The target is a RecJ OB domain-containing protein from a marine sediment metagenome, possibly a single domain of it: MICLVKDLSEILKLAKLEGEQKRAEDIVGLPIIIESFTVHKSKLYDSDFLNVQGIDDYGKKFWFNIGSQPVIETLKSIEGSLPVRCKLEKRTGDKGFDYYILVSAKPSAQGE

The starting design is a 64-residue helical minibinder: SYSDDEVIKIAMAILKGQDASDEEKLRIGKLLARAAKRGNKDAKMLLPAFFDKYPNIMLPLFNQ

A model of the two together, with the target as the first chain:
């Protein structure tokens, strides 16, 4: 009934994301610039996920969702320093679970 | 009918490339979310990986 009527702030939040939606696995290992993010609470369980506004190395805007806790913690801690150039990288935990982290976008000195 | 441990095993297999339909991914995603809500530590760690790999399937569940 009235629950289908959205507040203007909800519409403005959605309209702020620019560019193609990508998955984290599409951008892993690629240098990107993170401009901003919004924090969202999962309605199904007690955890956050982010909507992240990024710019690729060619200047093209894109956005992605991320639920990986190390990435969320890093972005929250550096929010005042955005925009930041970085990379997503995949890691494997002790039980074989893959997860993402943010690392420097600088090329490896040995593998350039 | 799946236990939390079975759900974890299946989800890991899917993430590592075992074939699964979108319907199977959705079913496993829902079971992972329920296990995470109950406090299952493996589900809490694995659910973000599932979300990050299959956001089109998982995002509607997270926004409910």
């Amino acid at each position: 009934m009235i629950c289908l009527v959205k507040d203007l702030s909800e519409i403005l939040k959605l309209a702020k994301l620019e560019g193609e939606q990508k998955r984290a696995e599409d951008i892993v290992g690629l240098p990107i610039i993170i401009e901003s993010f919004t924090v969202h609470k999962s309605k199904l369980y007690d955890s956050d996920f982010l909507n992240v506004q990024g710019i690729d190395d060619y200047g093209k805007k894109f956005w992605f969702n991320i639920g990986s806790q190390p990435v969320i913690e890093t972005l929250k801690s550096i929010e005042g320093s955005l925009p930041v150039r970085c990379k997503l990288e995949k890691r494997t935990g002790d039980k074989g679970f893959d997860y993402y982290i943010l690392v420097s976008a600088k090329p490896s000195a040995q593998g350039e | 009918s799946y236990s939390d441990d079975e759900v974890i095993k299946i989800a890991m297999a899917i993430l590592k490339g075992q074939d699964a339909s979108d319907e199977e991914k959705l079913r496993i995603g829902k079971l992972l979310a329920r296990a995470a809500k109950r406090g299952n530590k493996d589900a809490k760690m694995l659910l973000p990986a599932f979300f990050d790999k299959y956001p089109n399937i998982m995002l509607p569940l997270f926004n409910q």

The site lies largely on the target's strands and loops. It offers aromatic side chains (Tyr45, Phe49, Phe97, Tyr100), charged ones (Arg23, Glu25, Lys95) and the loop backbone of Gly67 and Ser68. The binder meets it mainly through helices 3 and 4. All structures are computed models, and the binding outcomes are predicted from them, not measured. Each mutant is compared with the working design, the best up to that point.

## Mutant 1: F51I

F51I, in helix 3, is predicted to be deleterious. The binder's Phe51 rests against target Phe49, Asn65, Ile66 and Gly67. Isoleucine may cover that patch less well in this design, but the mutant cannot be placed reliably on the target.

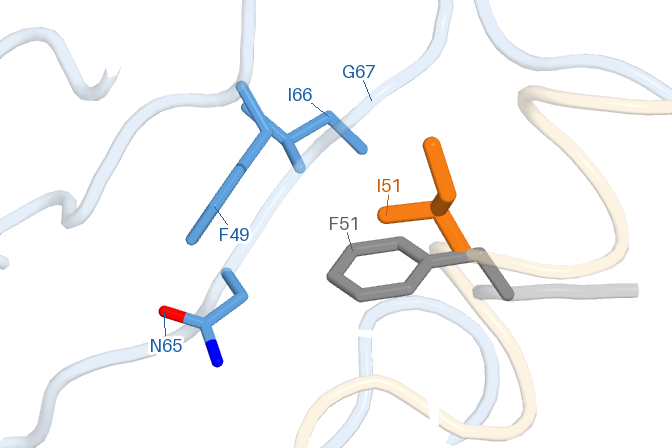
F51I is shown with the old side chain gray, the new one orange, and target Phe49, Asn65, Ile66 and Gly67 blue. In every panel, a dashed line is a polar contact in that particular model; some don't hold up in repeat predictions, and the text doesn't count them.

## Mutant 2: F51V+L61I

F51V+L61I ranks lower. Valine removes the ring at binder position 51, while isoleucine reshapes a helix 4 side chain that touches target Leu44. Both are β-branched, which helices generally disfavor, though the binding geometry is too uncertain to implicate either.

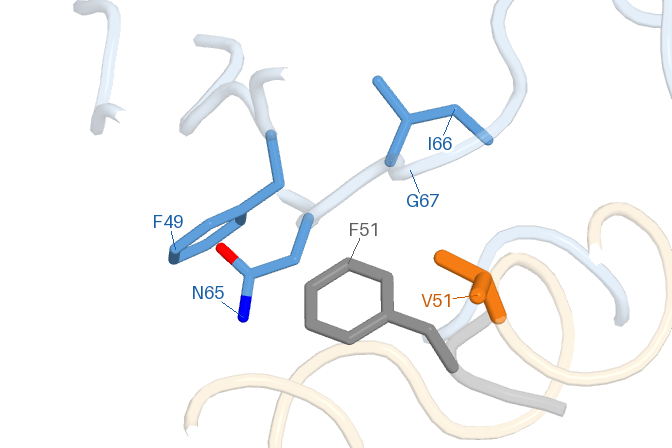
F51V appears beside target Phe49, Asn65, Ile66 and Gly67.

## Mutant 3: Q18K+F51I

Q18K+F51I is expected to hurt. Binder Gln18 lies in a loop with no lasting target contact, and the mutant's placement is unresolved. A positive charge there does not rescue F51I.

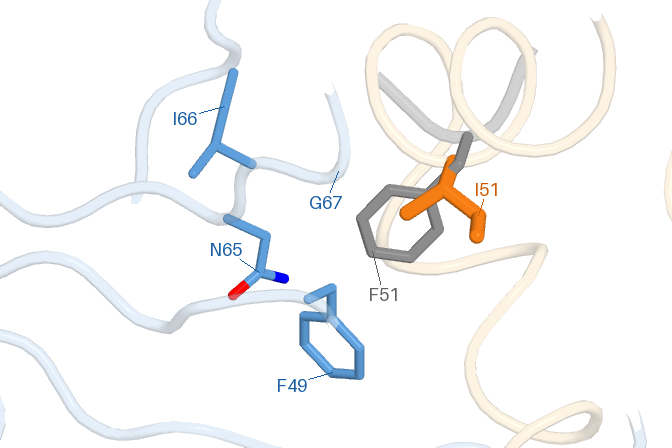
F51I is drawn against target Phe49 and Asn65 through Gly67.

## Mutant 4: N56S+Q64V

N56S+Q64V is predicted to destabilize the complex. The binder's Asn56, in helix 4, only grazes target Gln21, and its terminal Gln64 brushes target Lys43. Such faint contacts do not explain the result, and the new ones are uncertain.

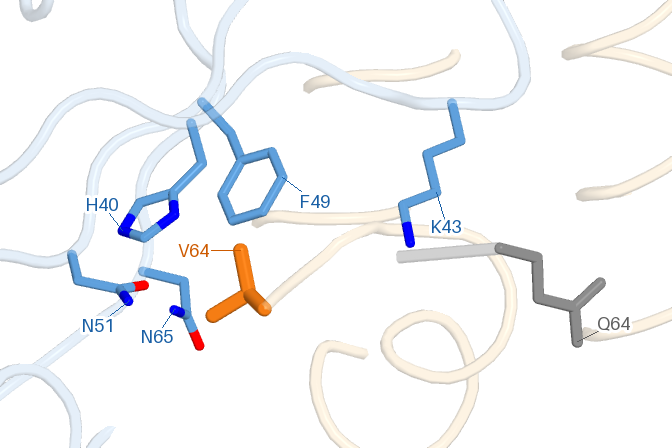
Q64V, overlaid on the working design's pose, is shown with target His40, Lys43 and Phe49.

## Mutant 5: D52Y+P55L

D52Y+P55L ranks lower. Binder Asp52, in helix 3, hydrogen bonds to the backbone of target Gly67 and Ser68, while Pro55, in helix 4, leans on target Arg23. A compact carboxylate suits backbone NH groups, and tyrosine probably cannot imitate it. No dependable geometry emerges, and either substitution could contribute.

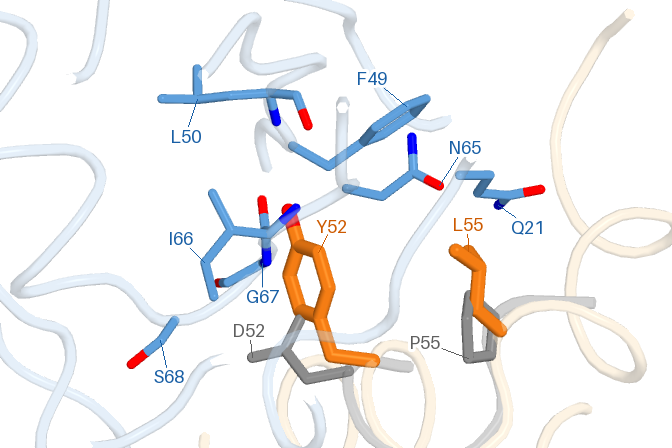
D52Y+P55L is laid onto the working design's pose near target Gln21, Phe49, Gly67 and Ser68.

## Mutant 6: P55L

P55L alone is predicted to be deleterious. It replaces the compact ring beside target Arg23 with a longer, flexible side chain. Proline may help set the start of binder helix 4, although the mutant's model is too uncertain to confirm this.

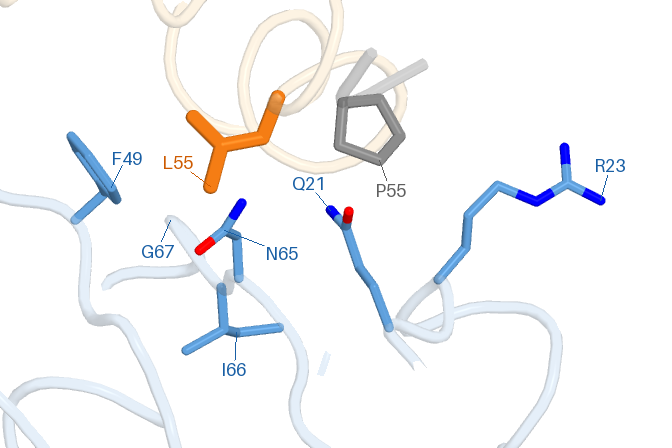
P55L is shown among target Gln21, Arg23, Phe49 and Asn65.

## Mutant 7: F51Y+L61F

F51Y+L61F is expected to hurt. Tyrosine adds a hydroxyl where the binder meets target Phe49 and Ile66, and phenylalanine adds bulk where it meets target Leu44. Crowding or a buried polar group could be responsible, but the new arrangement is unclear.

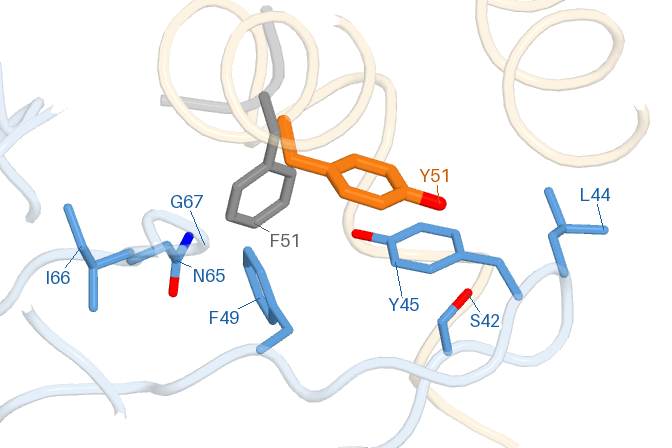
F51Y appears with target Leu44, Tyr45, Phe49 and Gly67.

## Mutant 8: A33M+K37H

The helix 2 pair A33M+K37H ranks lower. Binder Ala33 sits against target Leu44, and binder Lys37 skims target Leu44 and Tyr45. Methionine may be too large, or histidine may lack lysine's reach and charge; without a trustworthy placement, both remain possible.

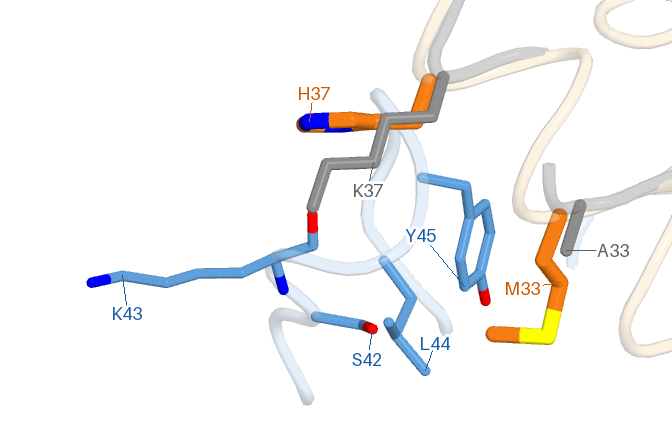
A33M+K37H is shown beside target Ser42, Lys43, Leu44 and Tyr45.

## Mutant 9: D52Y+K53W

D52Y+K53W is predicted to destabilize the complex. Binder helix 3 gives up the aspartate that bonds to the target's loop backbone and the lysine beside the acidic target Glu25. Large aromatics plausibly suit these polar partners poorly, though their positions cannot be modeled reliably.

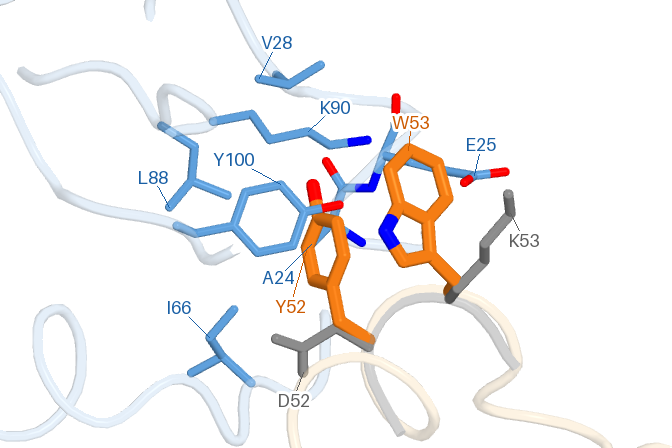
D52Y+K53W is superimposed on the working design's pose near target Glu25, Ile66 and Tyr100.

## Mutant 10: K30R

K30R is predicted to be neutral. Both side chains are positive, and neither makes a persistent target contact from this spot in helix 2. The starting design remains the working design.

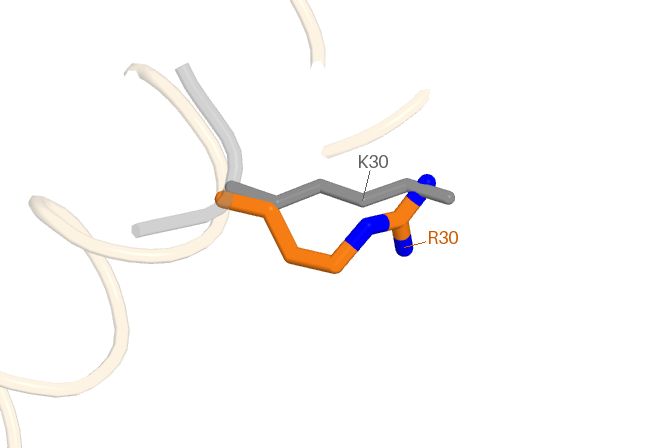
K30R is shown with no target residue near enough to draw.

## Mutant 11: K30R+P48G

K30R+P48G ranks far higher and becomes the working design. Binder Pro48, in helix 3, presses against target Gly67, whereas glycine only brushes Gly67 and Ser68. Helix 2 also settles differently: binder Ala33 trades target Leu44 for Tyr45, which binder Arg34 now contacts and Arg30 grazes. Binder Met12 gains target Lys95, while binder Leu47 and Asp42 lose target Tyr45 and Phe97, respectively.

Since K30R alone is neutral, P48G is the likely cause, perhaps with help from the arginine. Removing proline may relax helix 3 and leave room for the target loop.

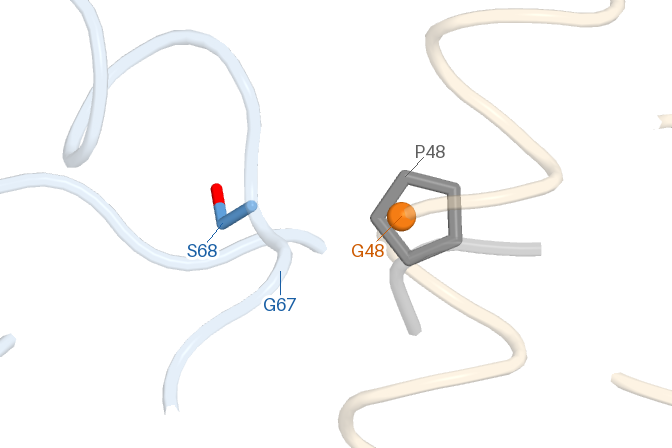
P48G is drawn next to target Gly67 and Ser68.

## Mutant 12: F51I

On this background, F51I is predicted to be beneficial, and it is carried forward. Binder Ile51 keeps target Phe49 and Gly67 but releases Asn65 and Ile66. Binder Pro55 picks up target Asn65, and binder Asp52 and Asn56 gain hydrogen bonds to target Ser68 and Gln21, respectively, although some contacts elsewhere lapse.

The same substitution ranks lower in mutant 1. The smaller side chain may allow a closer fit only once K30R+P48G has adjusted the interface.

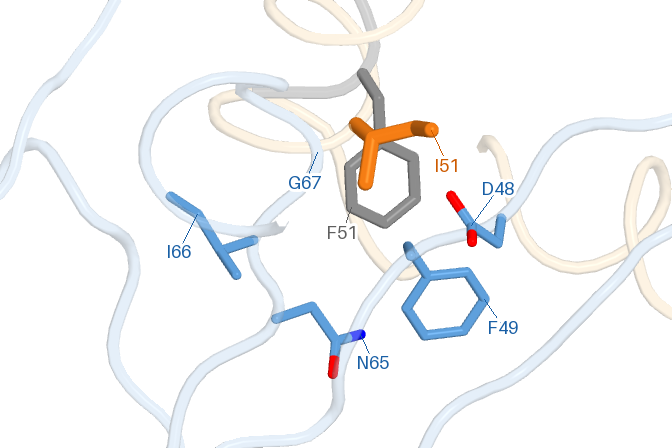
F51I is shown with target Asp48, Phe49, Asn65 and Gly67.

## Mutant 13: L61Y

L61Y is predicted to be strongly deleterious. Binder Leu61 lies against target Tyr45 and makes a backbone hydrogen bond to target Ser42. Tyrosine instead meets target Lys6, the binder shifts, and its Arg34 and Lys37 lose target Tyr45. The larger ring apparently cannot take leucine's place, and a new salt bridge from binder Lys37 to target Asp46 does not compensate.

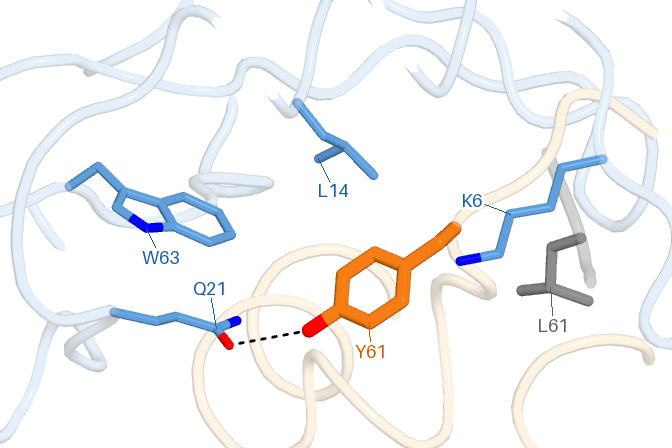
L61Y, with the old binder laid onto the new pose, appears near target Lys6, Leu14 and Trp63.

## Mutant 14: A33Q+D52G

A33Q+D52G ranks far lower. Glutamine puts a longer, polar side chain where the binder meets target Tyr45, and glycine deletes the carboxylate that holds target Gly67 and Ser68. Either could be costly, and no reliable binding mode is found.

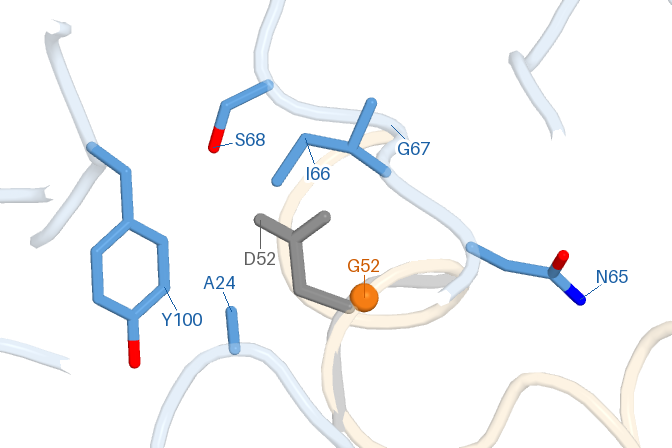
D52G is overlaid on the working design's pose beside target Gly67, Ser68 and Tyr100.

## Mutant 15: M45R+L47Y

M45R+L47Y, in helix 3, is expected to hurt considerably. Binder Met45 contacts target Phe97 and Tyr99; arginine keeps only Phe97 and adds a salt bridge to target Asp94. Binder Leu47 hardly reaches the target, whereas tyrosine hydrogen bonds to target Ser42 and meets Tyr45. However, binder Ala33 and Arg34 lose that ring, and binder Lys37 loses its hydrogen bond to target Leu44. Disturbing helix 2 may outweigh the new contacts.

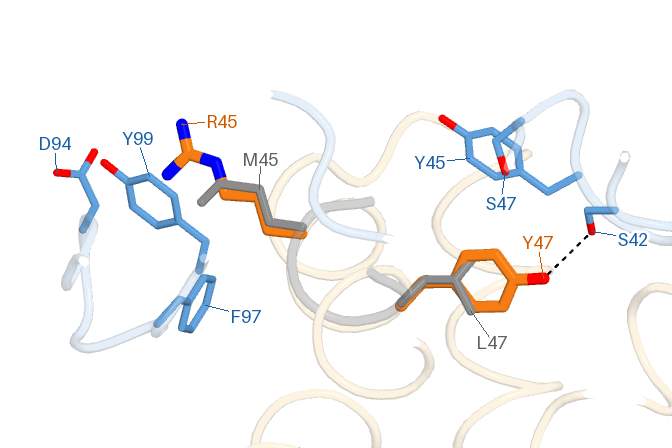
M45R+L47Y is shown with target Ser42, Tyr45, Asp94 and Phe97.

## Mutant 16: G48K+N56D

G48K+N56D is predicted to destabilize the complex greatly. Lysine restores bulk opposite target Gly67 and Ser68, and aspartate replaces the amide that hydrogen bonds to target Gln21. Crowding would fit the earlier preference for glycine over proline, but the substitutions are not separated and the mutant's geometry is doubtful.

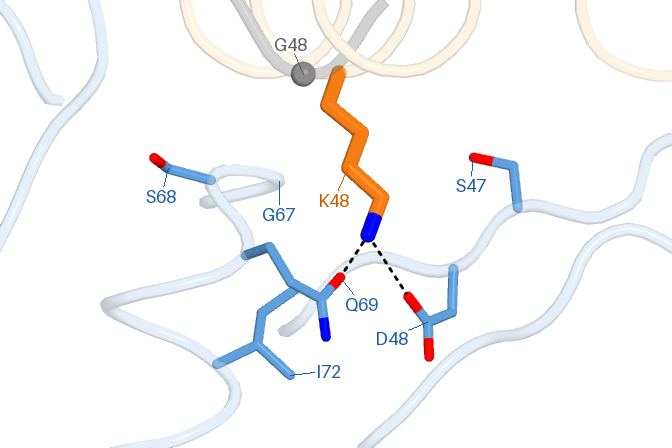
G48K appears among target Asp48, Gly67, Ser68 and Gln69.

## Mutant 17: L46K

L46K, in helix 3, ranks far lower. Lysine touches target Phe97 as leucine does, but binder Asp42 loses its salt bridge to target Lys95, and binder Asn56 its bond to target Gln21. Helix 1 gains contacts, to no avail. A charge probably suits this hydrophobic spot poorly and may compete for binder Asp42.

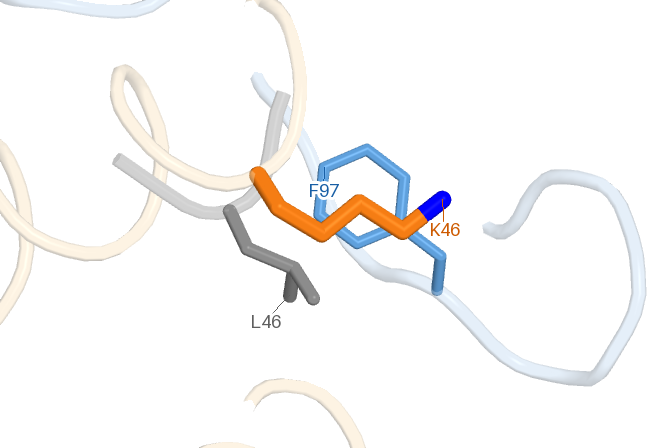
L46K is drawn against target Phe97.

## Mutant 18: N63M

N63M is predicted to be neutral and is not kept. Asn63, in the binder's tail, has no consistent target partner, while methionine reaches target Leu4 and Lys6. Contacts from a presumably mobile tail seem to add little.

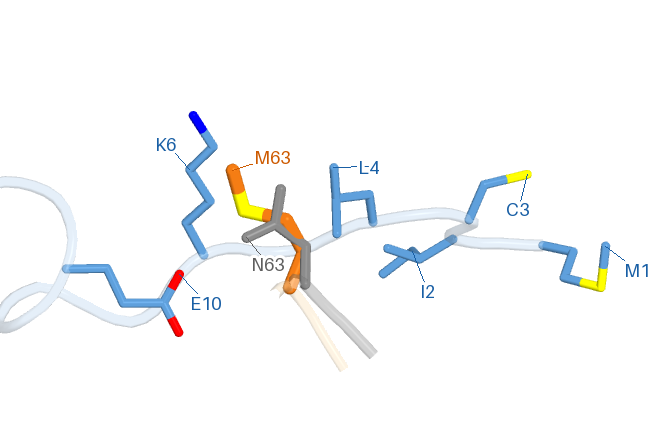
N63M is shown near target Cys3, Leu4 and Lys6.

## The resulting design

The best design carries K30R+P48G+F51I and ranks far higher than the start, with a confidently modeled interface: SYSDDEVIKIAMAILKGQDASDEEKLRIGRLLARAAKRGNKDAKMLLGAFIDKYPNIMLPLFNQ

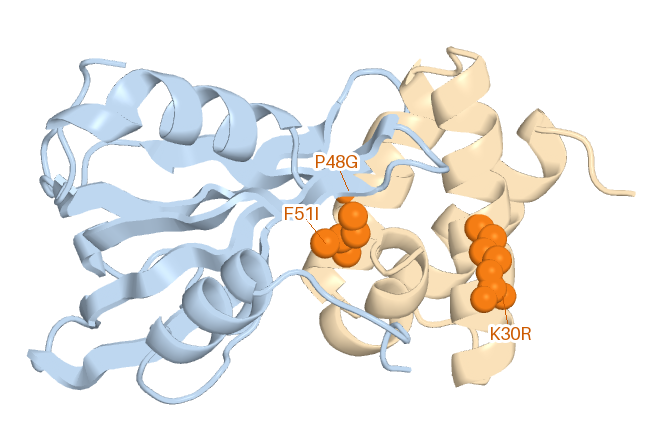
The final complex shows the target in pale blue and the binder in pale orange, with side chains that differ from the start as orange spheres.

The predictions favor a close fit between binder helix 3 and the target's Gly67–Ser68 loop: glycine at binder position 48, a hydrogen-bonding aspartate at 52, and a hydrophobic residue at 51. Isoleucine is preferred there only with K30R+P48G in place.

Around this center, the models favor covering the target's aromatic rings. Binder Ile51, Leu59 and Phe62 surround target Phe49; binder Met12, Met45 and Leu46 meet target Phe97; and the binder's small Ala33, long Arg34 and Lys37, and aliphatic Leu61 engage target Tyr45. Binder Asp42 supplies an acid for target Lys95, and binder Asn56 an amide for target Gln21.

In the binder, the predictions disfavor lysine at 46, leucine in place of Pro55 and tyrosine at 61. Paired substitutions also suggest avoiding bulk at 33 or 48 and any loss of Asp52.